# Binding ribose-5-phosphate isomerase A with a minibinder

A phenylalanine near the C-terminus of ribose-5-phosphate isomerase A, our target, offers a binder both a backbone for strand pairing and an aromatic ring to lean against.

Target sequence: MDAKLNACMGAMKYLKDGMVLGLGTGSTVFHFINLVGEKMKKGKKFVCVATSFDTEMLAKKNGIPIVSLDQVSKIDLAVDGADMVAKDYVLKGGGGALAREKVVDYFAEKFLVVIDEGKLKAKSYPVVVECLPFAYSTVMKELERMGARPKLRTGGGKVGPVVSDNGNFLLDCEMKITNAKKMEQDINSIPGVVENGIFTRFSKVIVGTETGFREL

Starting 72-residue binder: KKLVIELPEKNGKVAKPGEKASGVMEFEDDFSDQTEEDIKDYAEFFIDAMKERGASDERVEELRKLYDKAMQ

Here is the predicted structure of the unmutated complex.
């Protein structure tokens, strides 16, 4: 059994019949979505909100009905991955879904981060910034003033800038994180920034290994 | 209500009682925020998962006892 599946098995103890769920994005959450689908086949009922079109498509394949965020008044539990885990923050945004992820994950009563153990060994990861396209160069200059080295994300199976599910550009920023909460807020204060990949609010981190799982 | 479950492992499966294990599966849970009903629901899910990994009836009974103790 792989580490990503094991992490998601650890998250299942938080799942209760009738919950409103926020479903994250990425290869680790893929396993959680499959496990939720199995629970529904056995008669459990959930109302689910997706964090990306990729997640919505995967949920459909698993027979999981997705509602839009504006159709729920709460989210009981959100489960999402991370690219790097530090003591008081996680970094997200490698998959380009960070903006919808933060909206869903921060709105949830409980937000679980599920990772394989390799994410504990990561020493650095870019801070991803989603920004309005027309402002990308201005946002890059402001990030440079903060000491970052931003790069516009390009390629990914097409020529030119990567476009998020929200129609925005993504900046991959090499930067030192010295105060995660302040930096999360300061980046979002730049006009033209939609959201950034520094997540300082989460309930638990569940780590999967090839042989099991644990909570941090 | 912390629970650490260790199961002997062989070839990616739960080793039978008396079988020589090559490793250990380890699962750590904190049920401090969970009701007794929550723990029972999860126990059924986890035991089913261990059956799929080859857990014998004897291992299943051991697991049931561990979860019963965790609910005390």

That residue is the target's Phe213. The binder's second strand pairs with it, while its first helix lies across target Met9, Met12 and Lys13. All structures and outcomes here come from computation, not measurement. Each mutant is built on and compared with the working design, the best so far.

## Glu26His + Asp29Trp

Q: After Glu26His + Asp29Trp, how well does this binder bind?

A: Probably better than before, so both changes carry forward. Strand position 26 keeps its backbone hydrogen bonds to target Thr211 and Phe213. Position 29 gives up a salt bridge to target Lys13, still touches Lys13 and Phe213, and reaches Glu215, while its neighbours gain backbone bonds. A more hydrophobic side chain may suit this spot, though neither change is isolated.

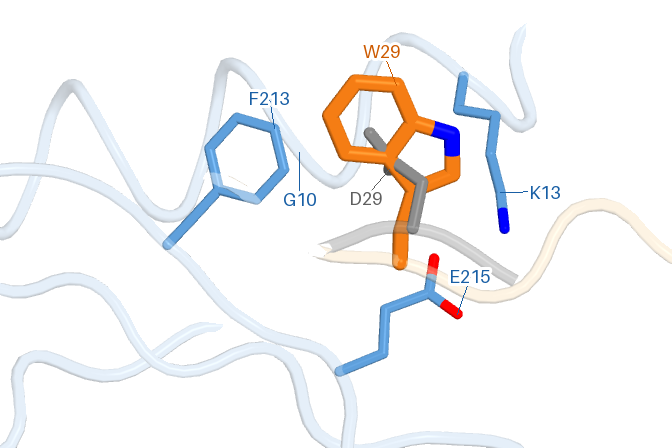
Asp29Trp, with the old side chain gray, the new one orange, and target Lys13, Phe213 and Glu215 blue. Throughout, dashed lines are the polar contacts of just the one model drawn; some don't hold up in repeat predictions, and the text doesn't count them.

## Glu28Lys + Asp30Gln + Phe31Leu

Q: How does Glu28Lys + Asp30Gln + Phe31Leu affect recognition of the target?

A: Predicted recognition suffers badly. The binder's Glu28 lay against target Arg214, Asp30 made backbone bonds to target Lys13 and Glu215, and Phe31 grazed that lysine. The mutant cannot be placed reliably, so repulsion from the arginine is only a possibility.

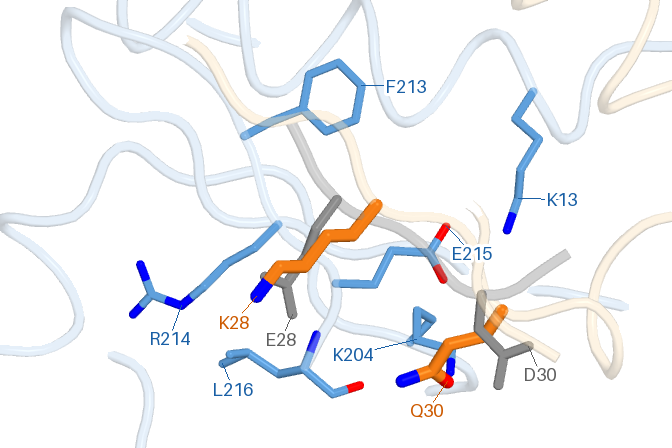
Glu28Lys + Asp30Gln, overlaid on the earlier pose, near target Lys13, Arg214 and Glu215.

## Tyr42Leu + Arg53Leu

Q: Say we make Tyr42Leu + Arg53Leu. Gain, loss, or no real change?

A: A large predicted loss. On the binder's first helix, Tyr42 hydrogen-bonded to the backbone of target Met9 and covered Met12 and Lys13, while binder Arg53 bonded to target Asn6. Leucine side chains can make neither bond, perhaps explaining why no convincing complex emerges.

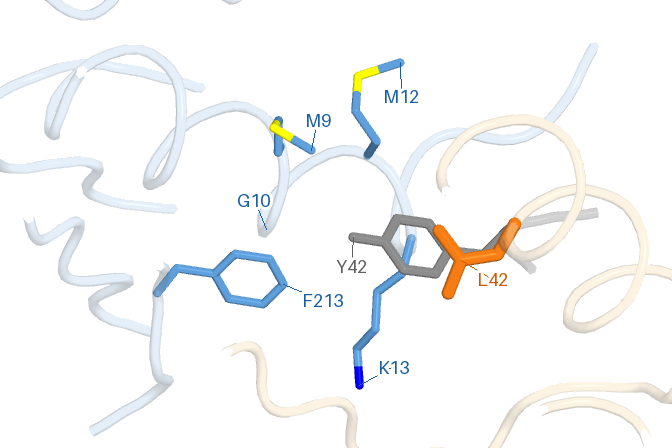
Tyr42Leu beside target Met9, Met12 and Lys13.

## Tyr42Lys + Phe46Leu + Ala49Arg

Q: What is the expected outcome of Tyr42Lys + Phe46Leu + Ala49Arg?

A: Probably much diminished binding. These helix positions all faced target Met9, with binder Phe46 also meeting target Phe213. The new arrangement is uncertain, but removing rings and adding positive charges plausibly suits this greasy patch poorly.

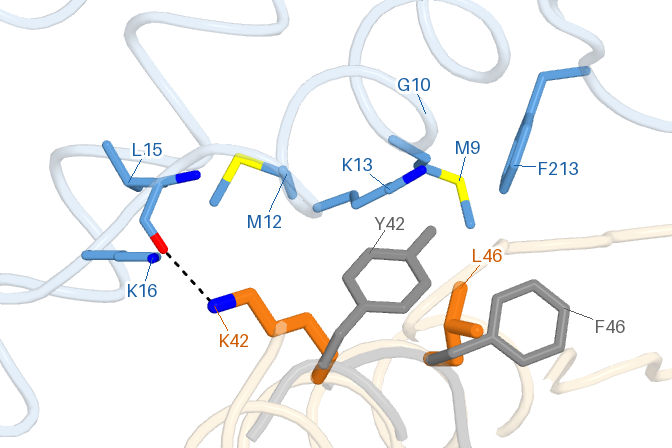
Tyr42Lys + Phe46Leu near target Met9, Lys13 and Phe213.

## His26Glu + Gln34Met

Q: In what direction, if any, would His26Glu + Gln34Met move binding?

A: Sharply downward, by prediction. Position 26 keeps its strand pairing. Loop position 34 still touches target Lys13 but loses its hydrogen bond to that backbone, and contacts with target Glu215 disappear. Either change could be responsible.

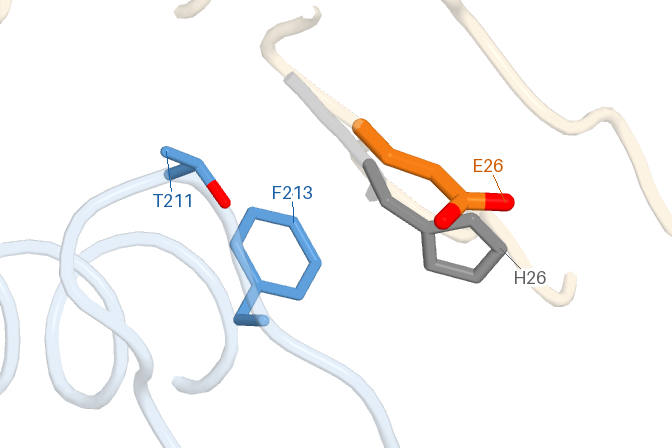
His26Glu beside target Thr211 and Phe213.

## Glu28Leu + Asp30Tyr + Gln34Trp

Q: How well does the binder hold on after Glu28Leu + Asp30Tyr + Gln34Trp?

A: Probably far less well. The original polar residues met target Lys13 and the strand from Phe213 to Glu215. Greasier replacements may fit these charged surroundings badly, but there is no dependable structure to check.

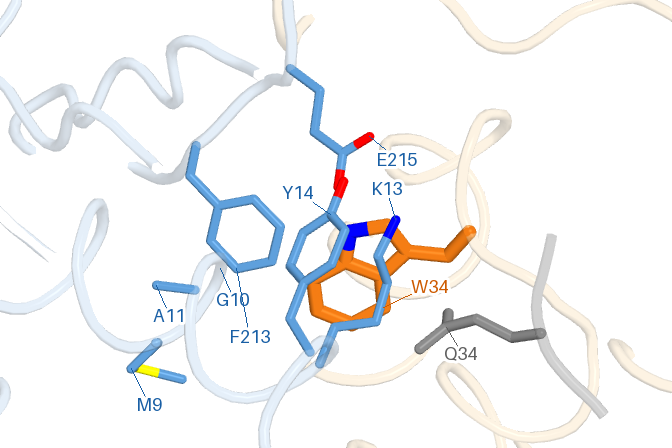
Gln34Trp, superimposed on the earlier pose, near target Lys13 and Tyr14.

## Tyr42Ser + Phe45Gln + Met50Phe

Q: What does Tyr42Ser + Phe45Gln + Met50Phe do to recognition?

A: Recognition is predicted to suffer greatly. Binder Ser42 retains only target Lys13. Position 45 leaves target Met9, Met12, Leu35 and Lys39 for Leu15, and position 50 still just brushes Met9. New contacts elsewhere apparently cannot replace the lost aromatic packing.

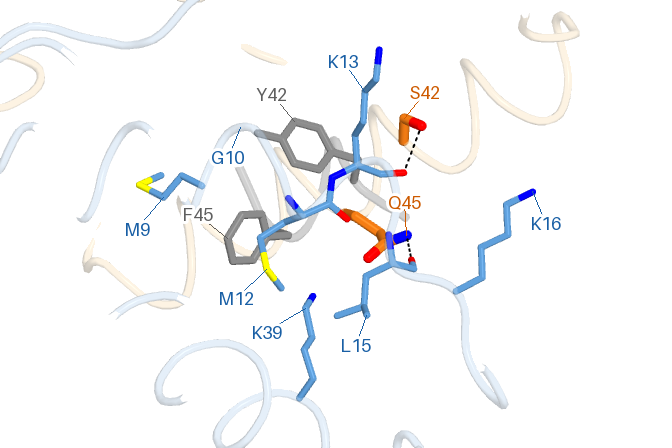
Tyr42Ser + Phe45Gln among target Met9, Met12, Lys13 and Leu15.

## Glu28Thr + Trp29Asn + Phe45Met

Q: Suppose we introduce Glu28Thr + Trp29Asn + Phe45Met. Gain, loss, or neither?

A: A large computed loss. The changes replace side chains resting on target Arg214, Phe213 and Met12, respectively. Disturbing strand and helix together may be too much, although the mutant's placement is unresolved.

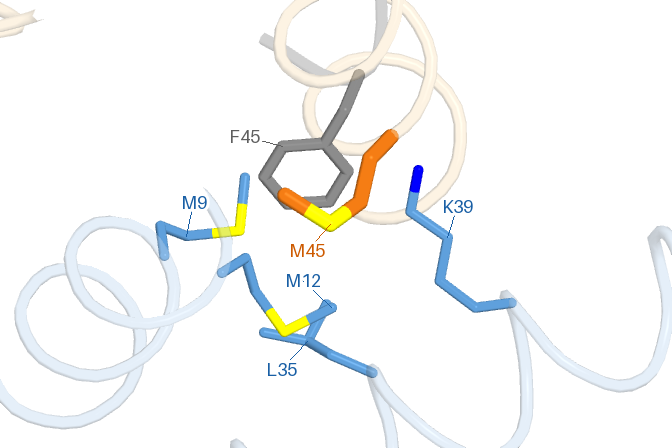
Phe45Met among target Met9, Met12, Leu35 and Lys39.

## Met25Asn + Gln34Trp

Q: What should we expect from Met25Asn + Gln34Trp?

A: Probably greatly diminished binding. Binder Met25 only skimmed target Thr211, whereas binder Gln34 bonded to the backbone of target Lys13. Tryptophan may crowd that loop, but without a trustworthy complex this remains a guess.

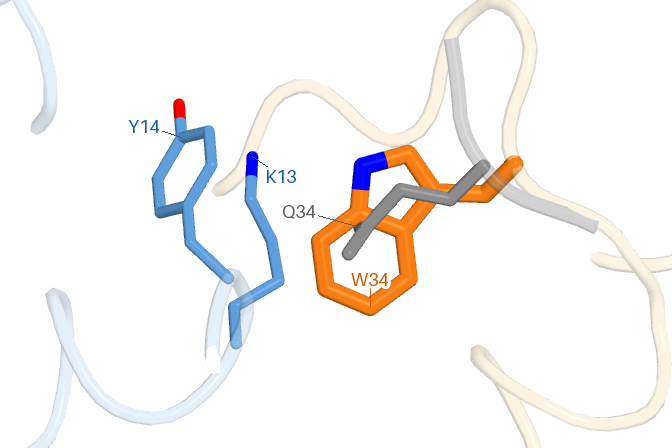
Gln34Trp, laid over the earlier pose, beside target Lys13 and Tyr14.

## Glu28Tyr

Q: Which way, if any, would Glu28Tyr move binding?

A: Far downward in the prediction. Tyrosine keeps the backbone pairing with target Phe213 but loses the contacts with Arg214 and Glu215. This lone change suggests that an acidic side chain suits the neighbouring arginine better than a bulky ring.

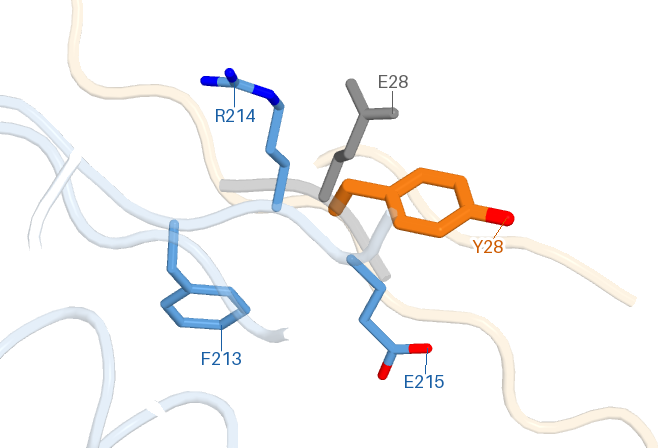
Glu28Tyr alongside target Phe213, Arg214 and Glu215.

## Glu28Asn + Phe45Trp + Phe46Leu

Q: With Glu28Asn + Phe45Trp + Phe46Leu, how well does it bind?

A: Probably much less well. Binder Trp45 keeps the phenylalanine's partners, but position 28 loses target Arg214 and Glu215, and position 46 no longer reaches Phe213. Those losses look the likelier causes.

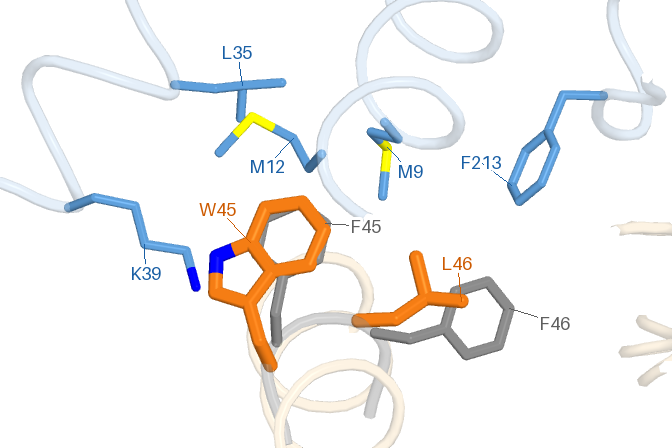
Phe45Trp + Phe46Leu near target Met9, Leu35 and Phe213.

## Phe27Leu + Glu28Ser + Asp30Met

Q: How does recognition respond to Phe27Leu + Glu28Ser + Asp30Met?

A: Modelled recognition suffers severely. Binder Phe27 covered target Gly212 and Phe213, while positions 28 and 30 bonded along the same target strand. No clear binding arrangement results, perhaps because the pairing needs side-chain support.

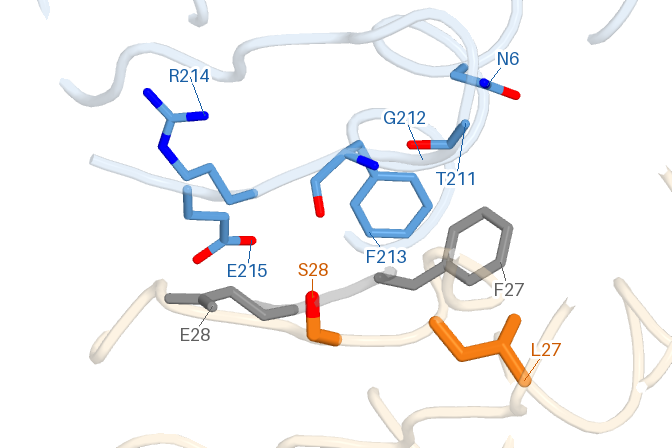
Phe27Leu + Glu28Ser, overlaid on the earlier pose, near target Gly212, Phe213 and Arg214.

## Phe27Met + Phe45Leu

Q: Say we build in Phe27Met + Phe45Leu. Gain, loss, or no real change?

A: A large expected loss. One ring covered the target's strand, and the other sat between its helices. The mutant has no settled position, suggesting that hydrophobicity alone is insufficient in at least one place.

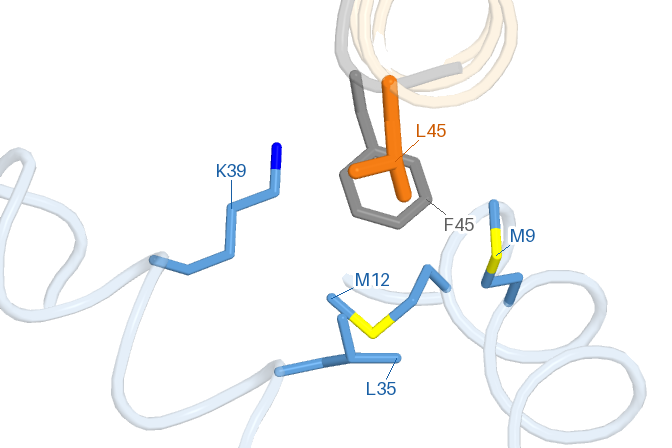
Phe45Leu among target Met9, Met12, Leu35 and Lys39.

## Trp29Ile

Q: What is the expected outcome of Trp29Ile?

A: Probably improved binding, and this becomes the working design. Isoleucine still meets target Lys13 and Phe213, and binder Asp48 gains a salt bridge to target Lys42. Hydrogen bonds to target Glu215 and the Lys13 backbone vanish, so contacts alone do not explain the gain. Isoleucine's preference for strands may help.

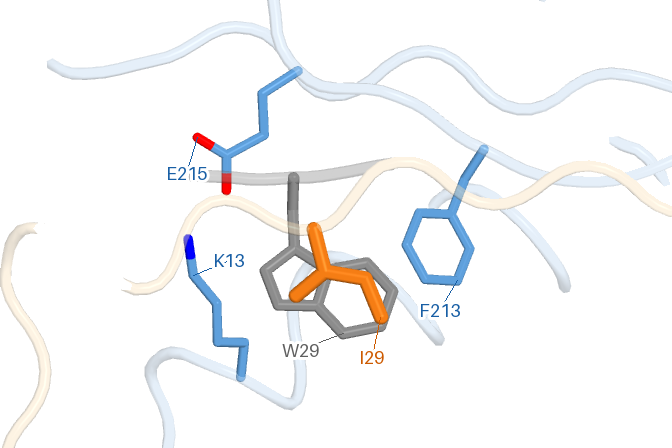
Trp29Ile beside target Lys13, Phe213 and Glu215.

## Asp30Asn + Asp33Phe + Asp48Leu

Q: Where, if anywhere, would Asp30Asn + Asp33Phe + Asp48Leu move binding?

A: Downward, as computed, so the working design stays. Position 30 keeps its backbone bond to target Lys13, and the previously unengaged position 33 merely grazes Lys16. Position 48 loses its salt bridge to target Lys42, plausibly the main cost.

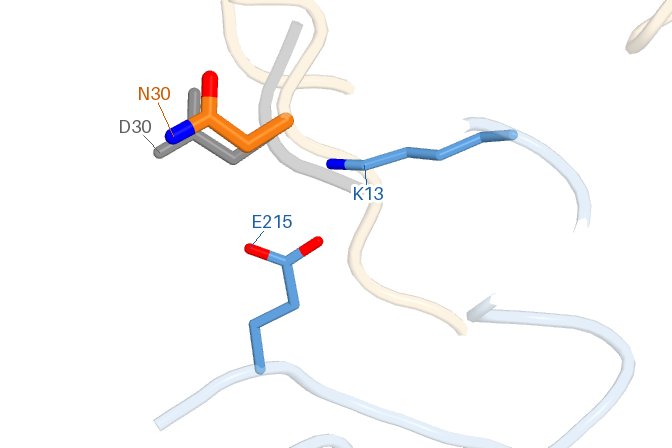
Asp30Asn near target Lys13 and Glu215.

## Asp33Glu + Asp41Glu + Tyr67Phe

Q: What effect does Asp33Glu + Asp41Glu + Tyr67Phe have on recognition?

A: Predicted recognition improves, and the changes are kept. None of these positions had a consistent partner. Now loop position 33 forms salt bridges with target Lys110 and Lys204, and helix position 41 with target Lys44, presumably through glutamate's longer reach. Position 67, on the second helix, remains unengaged.

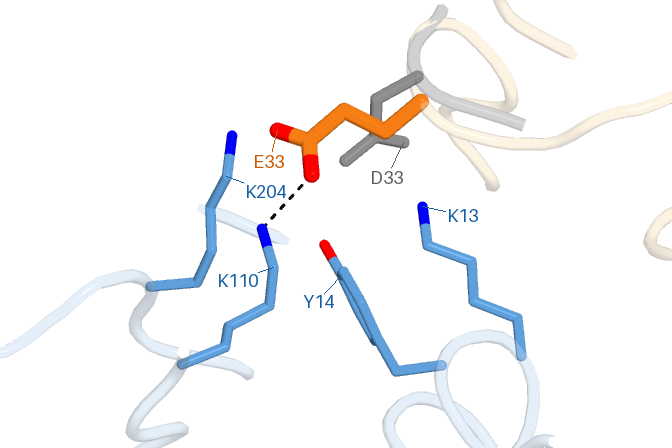
Asp33Glu near target Lys110 and Lys204.

## What this target wants

The best design carries Glu26His + Asp29Ile + Asp33Glu + Asp41Glu + Tyr67Phe. Its interface is confidently modelled, and it is predicted to bind far better than the start.

Final sequence: KKLVIELPEKNGKVAKPGEKASGVMHFEIDFSEQTEEDIKEYAEFFIDAMKERGASDERVEELRKLFDKAMQ

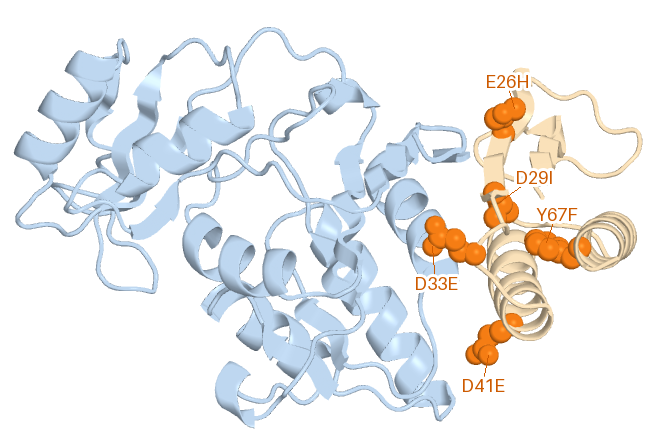
The final complex, with the target pale blue, the binder pale orange and changed side chains as orange spheres.

The predictions favor a binder strand paired with target Thr211 and Phe213, carrying histidine at 26, phenylalanine at 27, glutamate at 28 and a hydrophobic residue, preferably isoleucine, at 29. On the binder's helix, they favor aromatic Tyr42, Phe45 and Phe46 over the patch around target Met9. At the rim, they favor hydrogen-bonding Gln34 and Arg53 on the binder, and acids at 33, 41 and 48 that reach target lysines.

They disfavor replacing the binder's Glu28, trading its central rings for aliphatic or polar side chains, and making position 34 greasy. Only positions 28 and 29 are tested alone, so the other preferences are less certain.